# Antibody Fv design against an HK97 gp10 family phage protein

Target, an HK97 gp10 family phage protein from Bacillota (possibly one domain of it): MAIRVNVKMNHAALGRLSNAQKQALEMTTEAVKSDVTLSGTIPKETGELERSAYVDISQISKGKTSIGFDTPYARKLYWHPEYDFRTDKNPNAQGKWMQTYVDGPKKNFAKNAFRKLYRKLTGGVVK

Starting Fv: VH: EVQLVESGGGLVQPDGSLRLSCAVSGYSVSDEGIWNWIRQTPGKGLEWVASVYSSGNTNYNPSVKGRITISRDGSKNTFYLQMNSLRAEDTAVYYCAKNDLVDHIPVIDVWGQGTLVTVSS VL: DIQLTQSPSSLSASVGDRVTITCRASKSISSFSDSIFNWYQQKPGRAPKLLIYAALLENSGVPSRFSGSGSGTDFTLTISSLQPEDFATYYCQQRGPSSNTFGQGTKVEIK

The predicted pose of the binder on its target:
């Protein structure tokens, strides 16, 4: 794995997550992955980098999920925002394509998605 | 309300070409979304054919790669499936479909009515 | 790459029966997400209709007798009390990053 961005629950003091919390976290992480892949910010020459995006739930019991990009060159492109990325196929192509969710305009995206999904899972009838 | 209407189906000769159209209303084909073609053969299940993302990224089922092209035209609010070198196994009902964002998750939820393509022998 | 195998391929049941349809993915990856897994209902001559998304969540307007469960590679659609309008073909579907896969379908017929 070349690049990894974590989604963590703020309230880890619970010690053990409910199934609804785990499900909401997983769904939230998939929502973030879908939003970034639809945004056109991932560098695109052959599409391989964009296709390599995946959700990792291996540490979900610890309240942590991540989005990974698993190609040989993902690290190189992510950490070199000064590169001249092609924009004829992905008009918003850039380095650090996940940073907007960390400290940019979309910094609240994951929190808002989690709140909505968790409310639906706990307020709706899930069998 | 998003609506999808297929057109362009019909009878076609083997090795021929056909272009299917999906007219989109209630949403711009150029806005964020995933646009799909899915076919259903008689006696068989659903088979995904192709998708085009708002980013312009296209994905194809390996079974049709090299013969089929998906595209969009924002000025006509329409997306297309160009089919070349048609074979008997391409006979199917073709649906166009769009992913909706259900709780921020893209799910195929808006379907057209389907259009029949028959490749004569 | 991922194949979805439904079981059974068809079944006969009476009104009021509990019906269970399973779907198995051919591959499990440690990062496989259940939220990309969906169930569809299709009646003859009609387009498929979304029943369950993200493995568990009922789509708007879907009767409460439909429920989804499962994780990893094994997923289940349950109809708790079969109704006459539920005779249809049911498909599981997985949305991958660059592909979509449907199961082969399960036809539910009146006994």
């Amino acid at each position: 794995m070349a690049i990894r961005v974590n989604v963590k629950m703020n309230h880890a003091a619970l010690g053990r997550l409910s199934n609804a919390q785990k499900q909401a976290l997983e769904m939230t992480t998939e929502a973030v992955k879908s939003d970034v892949t639809l945004s056109g910010t991932i560098p695109k020459e052959t599409g391989e980098l964009e296709r390599s995006a995946y959700v990792d739930i291996s540490q979900i019991s610890k309240g942590k999920t991540s989005i990974g990009f698993d190609t040989p060159y993902a690290r190189k492109l992510y950490w070199h925002p000064e590169y001249d990325f092609r924009t004829d196929k992905n008009p918003n192509a850039q380095g650090k394509w996940m940073q907007t969710y960390v400290d940019g305009p979309k910094k609240n995206f994951a929190k808002n998605a989690f709140r909505k999904l968790y409310r639906k899972l706990t307020g709706g009838v899930v069998k | 309300e998003v609506q999808l209407v297929e057109s362009g189906g019909g009878l076609v000769q083997p090795d021929g070409s056909l272009r299917l159209s999906c007219a989109v209303s209630g949403y711009s084909v150029s806005d964020e979304g995933i646009w799909n073609w899915i076919r259903q053969t008689p006696g068989k299940g659903l088979e995904w054919v192709a998708s085009v993302y708002s980013s312009g990224n296209t994905n194809y089922n390996p079974s049709v790669k090299g013969r089929i092209t998906i595209s969009r035209d924002g000025s006509k609010n329409t997306f297309y499936l160009q089919m070349n070198s048609l074979r008997a196994e391409d006979t199917a009902v073709y649906y166009c479909a769009k992913n909706d964002l259900v709780d921020h998750i893209p799910v195929i939820d808006v379907w057209g009515q389907g259009t029949l393509v028959t490749v004569s022998s | 790459d991922i194949q979805l195998t439904q079981s059974p391929s068809s079944l006969s049941a009476s009104v009021g029966d509990r019906v269970t349809i399973t779907c198995r993915a051919s591959k499990s990856i440690s990062s496989f997400s259940d939220s990309i897994f969906n169930w569809y209902q299709q009646k003859p001559g009609r387009a498929p209709k979304l029943l369950i998304y993200a493995a568990l969540l009922e789509n708007s307007g879907v009767p409460s007798r439909f429920s989804g469960s499962g994780s990893g590679t094994d997923f289940t659609l349950t109809i708790s009390s079969l109704q006459p309008e539920d005779f249809a073909t049911y498909y599981c579907q997985q949305r991958g990053p660059s592909s979509n896969t449907f199961g082969q379908g399960t036809k539910v017929e009146i006994k």

The site is mostly helical. On the target, M27, L38, F109, L117 and L121 offer nonpolar surface, E30, D35 and E50 are acidic, and K44, R51, K116 and K120 are basic. In the starting model, CDR-H1 and CDR-H2 meet target L38, CDR-H3 lies against the target helix carrying F109 and K120, and the VL loops reach along the target from Q23 to S34.

All structures and binding effects here are computed, and only experiments could confirm them. Residues are numbered sequentially along each chain. Each variant is made from and compared with the reference, the best design up to that point.

Variant 1. VH Y53->F with VH H104->W is predicted to diminish binding. In the reference, VH Y53 rests on target L38, and VH H104 on target F109 and A113. The variant cannot be placed reliably, so it is unclear whether the missing hydroxyl or the bulkier ring is at fault.

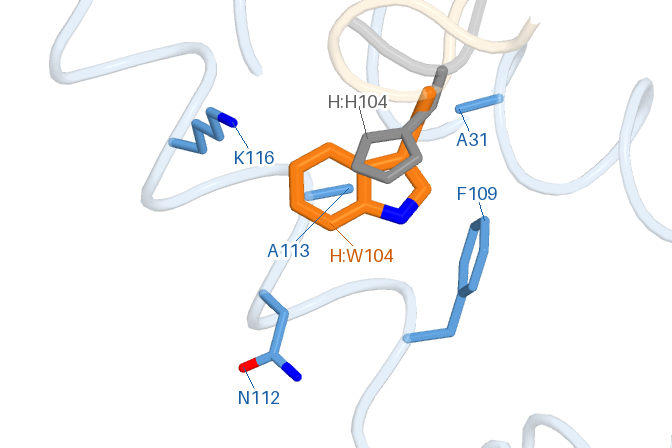
VH H104->W near target F109, N112, A113 and K116, with the old side chain gray, the new one orange and the target's residues blue. Each close-up shows one of several predicted models, with close polar atoms joined by dashes; the text follows the consensus of the predictions, so the two can differ.

Variant 2. With VH N57->E, VL S31->E and VL S35->N, predicted binding is weaker. VH N57 originally hydrogen bonds to target E50 and R51, while VL S35 sits against target E30 and VL S31 only grazes the surface. No dependable pose emerges, though an acid beside target E50 could plausibly be repelled.

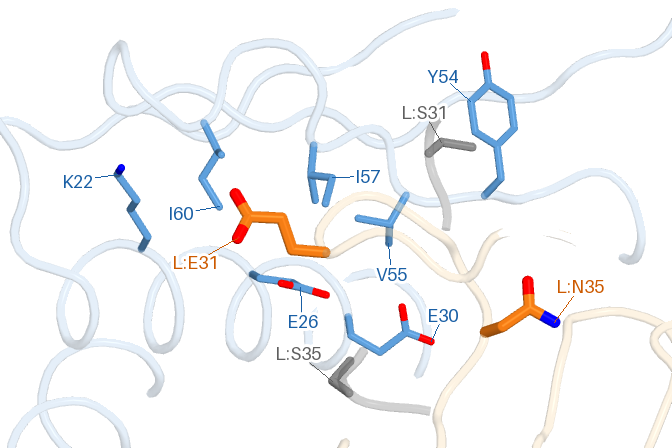
VL S31->E and S35->N near target E26, E30, V55 and I57, with the variant laid onto the earlier pose.

Variant 3. Predicted affinity falls with VH D103->Y and VL S33->Y. The aspartate in CDR-H3 forms salt bridges with target K116 and K120, which tyrosine cannot do. The serine in CDR-L1 only skims target E30 and V55. The new pose is uncertain, leaving the lost charge as one possible cause.

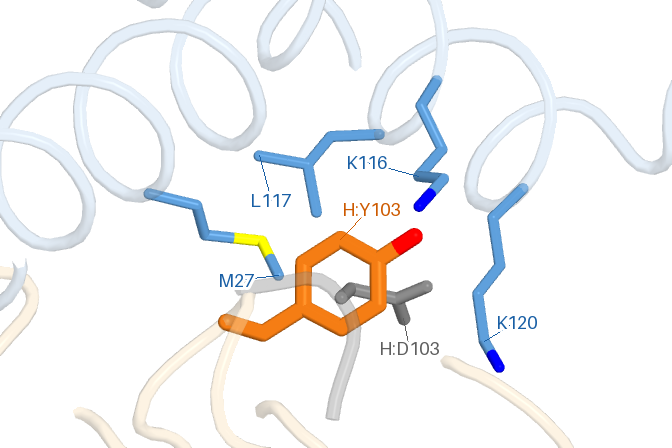
VH D103->Y beside target K116, L117 and K120.

Variant 4. VH S55->T, VH H104->F and VL S30->G together are predicted to boost binding, and this becomes the reference. VH F104 keeps the histidine's contacts with target F109 and A113 and adds N112 and K116; a nonpolar ring probably suits this largely nonpolar patch. VH T55 settles against target G40, where serine made only light contact. VL position 30 has no steady contact either way, but nearby VL F32 gains packing and a backbone hydrogen bond with target E26. The bond from VH N57 to target R51 is lost, as is VL L56's contact with target Q23. No single substitution can be credited.

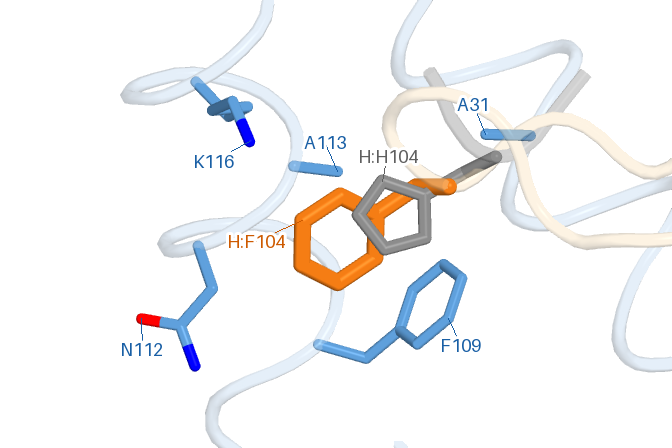
VH H104->F among target A31, F109, N112, A113 and K116.

Variant 5. The pair VH S54->V and VL A54->N weakens predicted binding. VH S54 now only brushes target L38, whereas VL A54 in CDR-L2 lies against target M27. The modelling yields no trustworthy arrangement, but a larger, polar amide may be a poor partner for that methionine.

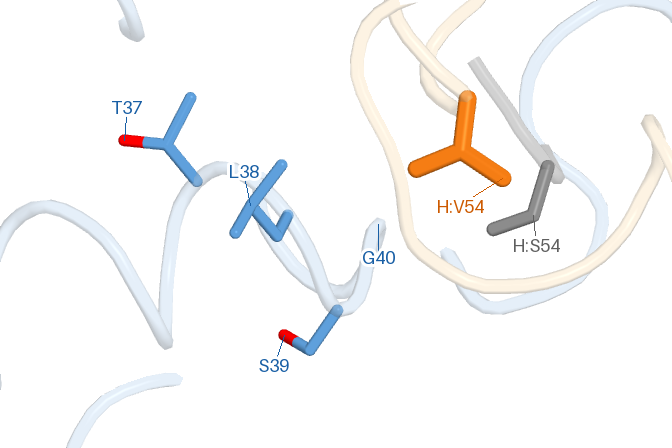
VH S54->V near target T37, L38, S39 and G40.

Variant 6. With VL D34->S and VL S98->D, predicted affinity rises, and both are carried forward. VL D34 had no stable partner, while the serine makes a backbone hydrogen bond to target E26. Removing a negative charge may let CDR-L1 approach this acidic stretch. In CDR-L3, VL D98 lies against target R51 as the serine did, a compatible charge although no salt bridge appears. VL L56 regains target Q23, while VL F32 leaves target E26 and VL S31 leaves target I57.

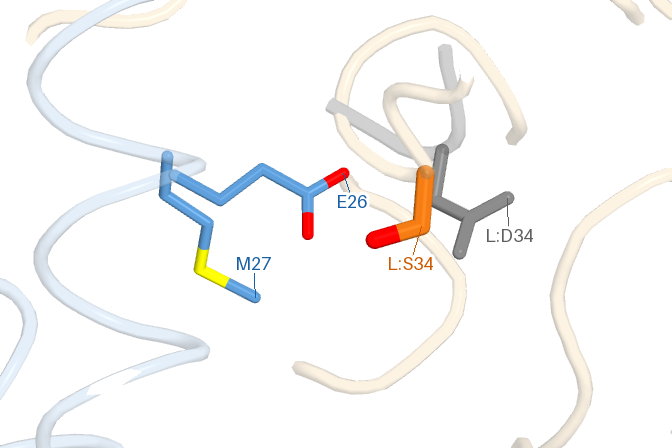
VL D34->S beside target E26 and M27.

Variant 7. VH E32->V plus VH D103->Y is predicted to diminish binding. Valine removes an acid close to target D35, but also gives up the glutamate's packing on target L38. VH Y103 lies along target K116, L117 and K120 without the aspartate's salt bridges. VL Y53 also loses its hydrogen bond to target K120, and VH F104 slips off target N112. The aromatic packing apparently does not make up for these combined losses.

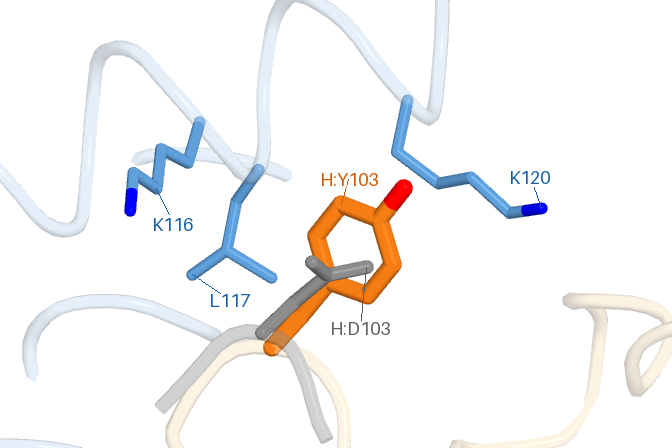
VH D103->Y with target K116, L117 and K120.

Variant 8. Predicted binding is much weaker with VL A54->I, L56->S and L57->M. In the reference, all three CDR-L2 residues touch target M27, with VL L56 also reaching target Q23 and VL L57 reaching target K120 and L121. No credible pose is found. Enlarging the alanine while replacing both leucines may spoil a close nonpolar fit.

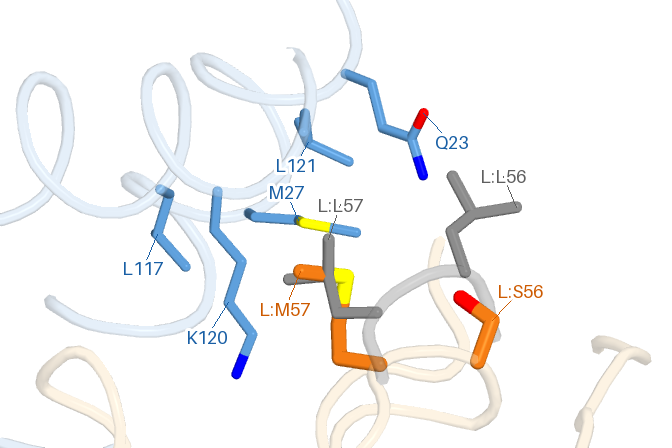
VL L57->M and L56->S near target Q23, M27, K120 and L121.

Variant 9. VH N59->Y with VL I36->N is predicted to boost binding greatly, giving a new reference. The direct contacts explain little. VH N59 had no steady partner by this stage and the tyrosine only grazes target E50, while VL N36 touches target E30 less than the isoleucine did. Elsewhere, VL S31 gains a backbone hydrogen bond to target E26, VL F32 packs against target K22, and VH D103 against target K120. The benefit may therefore be indirect, perhaps through better seating of CDR-L1.

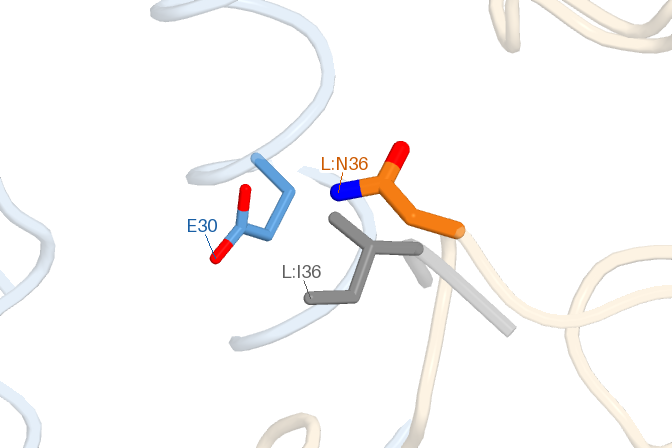
VL I36->N next to target E30.

Variant 10. With VL S31->K and VL S35->K, predicted affinity falls sharply. VL K35 trades the serine's contact with target E30 for a salt bridge to target E26, a hydrogen bond to Q23 and packing on M27. However, VL K31 loses the serine's backbone bond to target E26 and its contact with I57, and VL F32 moves from target K22 to target Y54. The new salt bridge seems to come at the cost of displacing the loop.

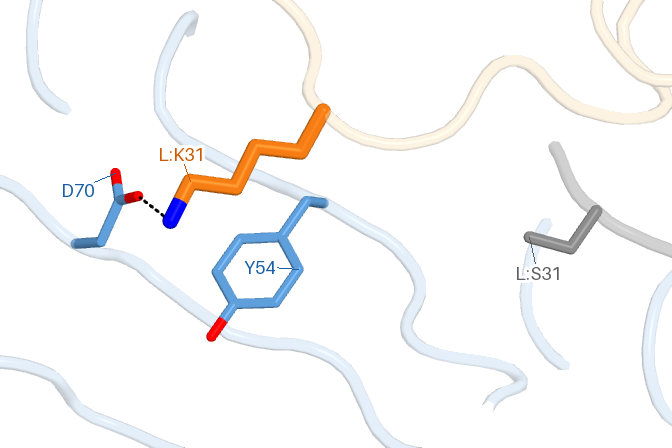
VL S31->K with target Y54 and D70, the old binder laid onto the new pose.

Variant 11. Combining VL G30->H and VL F32->Y makes predicted binding weaker. In the reference, VL F32 nestles among target K22, Q23, I57 and I60, and its backbone bonds to target Q23 and E26. The tyrosine holds none of these contacts. VL H30 finds target Y54, and VL S33 shifts from target E26 to E30. Either the added hydroxyl or the loss of a flexible glycine could be moving the loop.

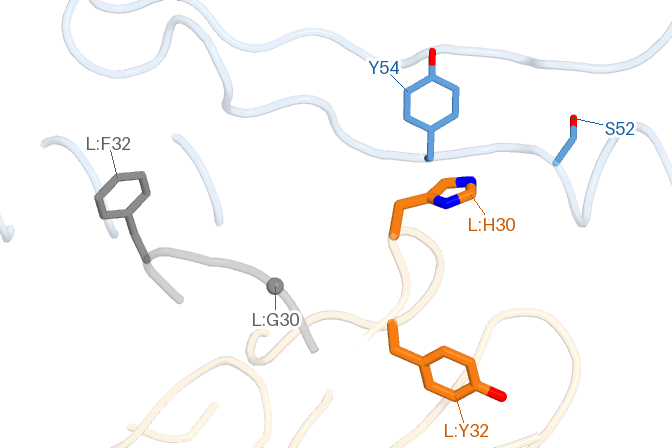
VL F32->Y and G30->H with target S52 and Y54, the old binder laid onto the new pose.

Variant 12. VH I105->F and VL F32->W lower predicted affinity. VH F105 packs against target M27, E30, A31 and L117, where isoleucine only skimmed L117. Yet VL W32 loses the phenylalanine's whole set of contacts, and VH I34 and T55 come off target L38. The larger rings may improve local packing in CDR-H3 while shifting the Fv as a whole.

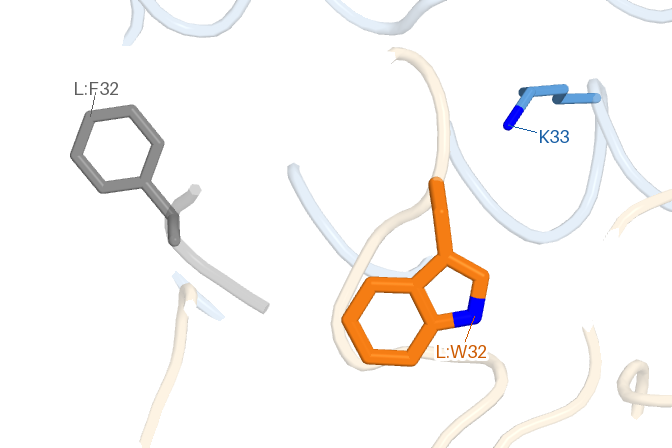
VL F32->W with target K33, the old binder laid onto the new pose.

Variant 13. VL S33->G, N36->G and R95->P are predicted to diminish binding severely. VL S33 bonds to target E26 through both backbone and side chain and lies against target Q23 and M27; glycine keeps only a slight touch on M27. VL G36 no longer reaches target E30, and proline removes the hydrogen bond from VL R95 to target S34. Two glycines may also loosen CDR-L1. A new bond from VH Y59 to target E50 does not compensate.

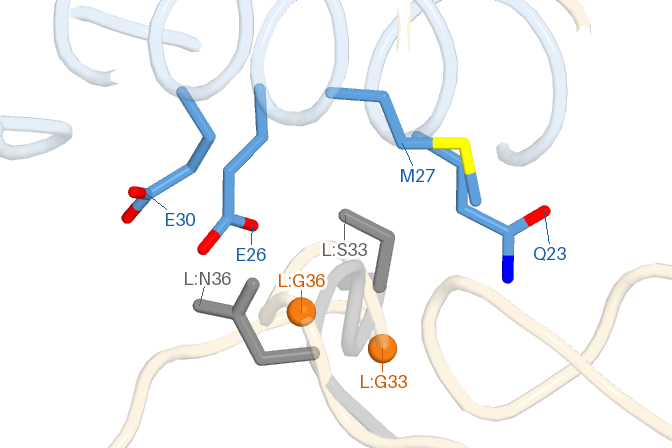
VL S33->G and N36->G near target Q23, E26, M27 and E30.

Variant 14. Predicted binding weakens with VH N57->D and VL S33->R. The asparagine hydrogen bonds to both target K44 and E50, whereas aspartate forms a salt bridge with the lysine but puts like charge beside the glutamate. VL R33 leaves target E26 for a salt bridge with target E30 and a bond to the backbone of V55, and VL S31 loses its bond to target E26. The new charge pairs apparently do not offset the disturbed loop and the repulsion.

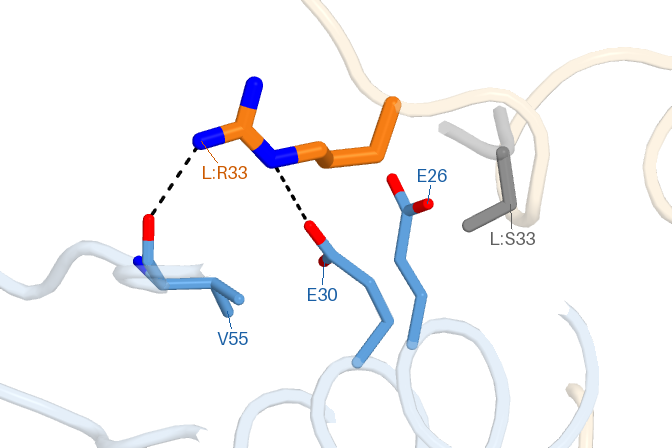
VL S33->R with target E26, E30 and V55, the old binder laid onto the new pose.

Variant 15. With VL S33->E, A54->I and R95->Q, predicted affinity falls steeply. VL E33 has no steady contact, plausibly because target E26 repels it, and VL S31 and F32 lose backbone bonds to the same helix. VL Q95 does not keep the arginine's bond to target S34. VL I54 still touches target M27, so the visible losses lie mainly at the other two positions.

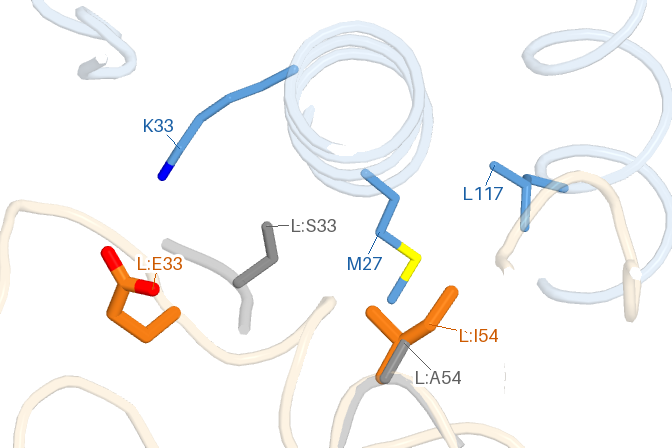
VL S33->E and A54->I with target M27, K33 and L117, the old binder laid onto the new pose.

Variant 16. VH S54->L with VL S33->V leaves predicted binding about the same, and the reference stays. VL V33 retains the backbone bond to target E26 and the packing on Q23 and M27, which suggests that the serine hydroxyl is dispensable. VH L54 finds no steady partner where serine brushed target L38, and VH E32 and T55 lose contact with that leucine.

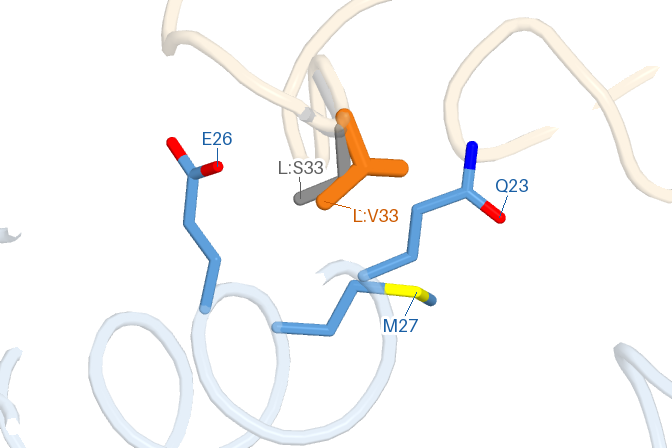
VL S33->V beside target Q23, E26 and M27.

Variant 17. Predicted affinity is essentially unchanged by VH N57->R, VH D103->E and VL S31->K, and none is kept. VH R57 only grazes target E50, giving up the asparagine's hydrogen bonds. VH E103 rests on target K116 without the salt bridges, so these may be less critical than they look. VL K31 keeps the backbone bond to target E26 and the contact with I57. Lysine can thus fit here, which points toward VL K35, or the pairing, as the problem in variant 10.

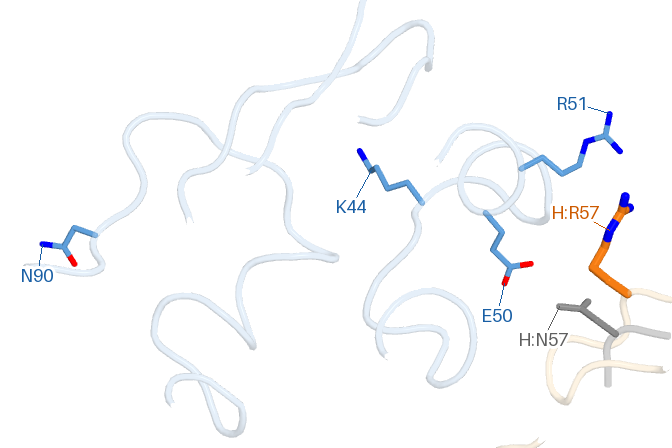
VH N57->R near target K44, E50, R51 and N90.

The best design overall is variant 9, carrying VH S55->T, N59->Y and H104->F and VL S30->G, D34->S, I36->N and S98->D. Its predicted binding is much stronger than that of the starting Fv, and its modelled interface is moderately confident.

Final Fv: VH: EVQLVESGGGLVQPDGSLRLSCAVSGYSVSDEGIWNWIRQTPGKGLEWVASVYSTGNTYYNPSVKGRITISRDGSKNTFYLQMNSLRAEDTAVYYCAKNDLVDFIPVIDVWGQGTLVTVSS VL: DIQLTQSPSSLSASVGDRVTITCRASKSIGSFSSSNFNWYQQKPGRAPKLLIYAALLENSGVPSRFSGSGSGTDFTLTISSLQPEDFATYYCQQRGPDSNTFGQGTKVEIK

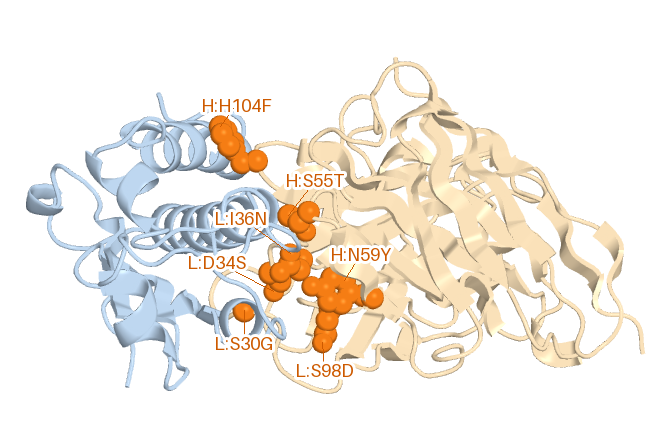
The final complex, with the target pale blue, the binder pale orange and side chains that differ from the start as orange spheres.

The predictions favor a CDR-L1 that lays its backbone against target Q23 and E26, with phenylalanine at VL 32, a small neutral residue such as serine or valine at VL 33, and serines at VL 34 and 35. They favor alanine at VL 54 and leucines at VL 56 and 57 over target M27 and L121, and arginine at VL 95 to bond with target S34. On VH, they favor phenylalanine at 104 against target F109 and A113, an acid at 103 facing target K116 and K120, asparagine at 57 between target K44 and E50, and retained packing on target L38 from I34, Y53 and T55.

Weaker predicted binding accompanies larger rings at VL 32, charges at VL 33, larger residues at VL 35 or 54, acids at VH 57 and tyrosine at VH 103. Since every variant combines substitutions, these preferences are inferences. The recurring caution is that a new salt bridge or extra packing tends not to help when CDR-L1 loses its hold on the target helix.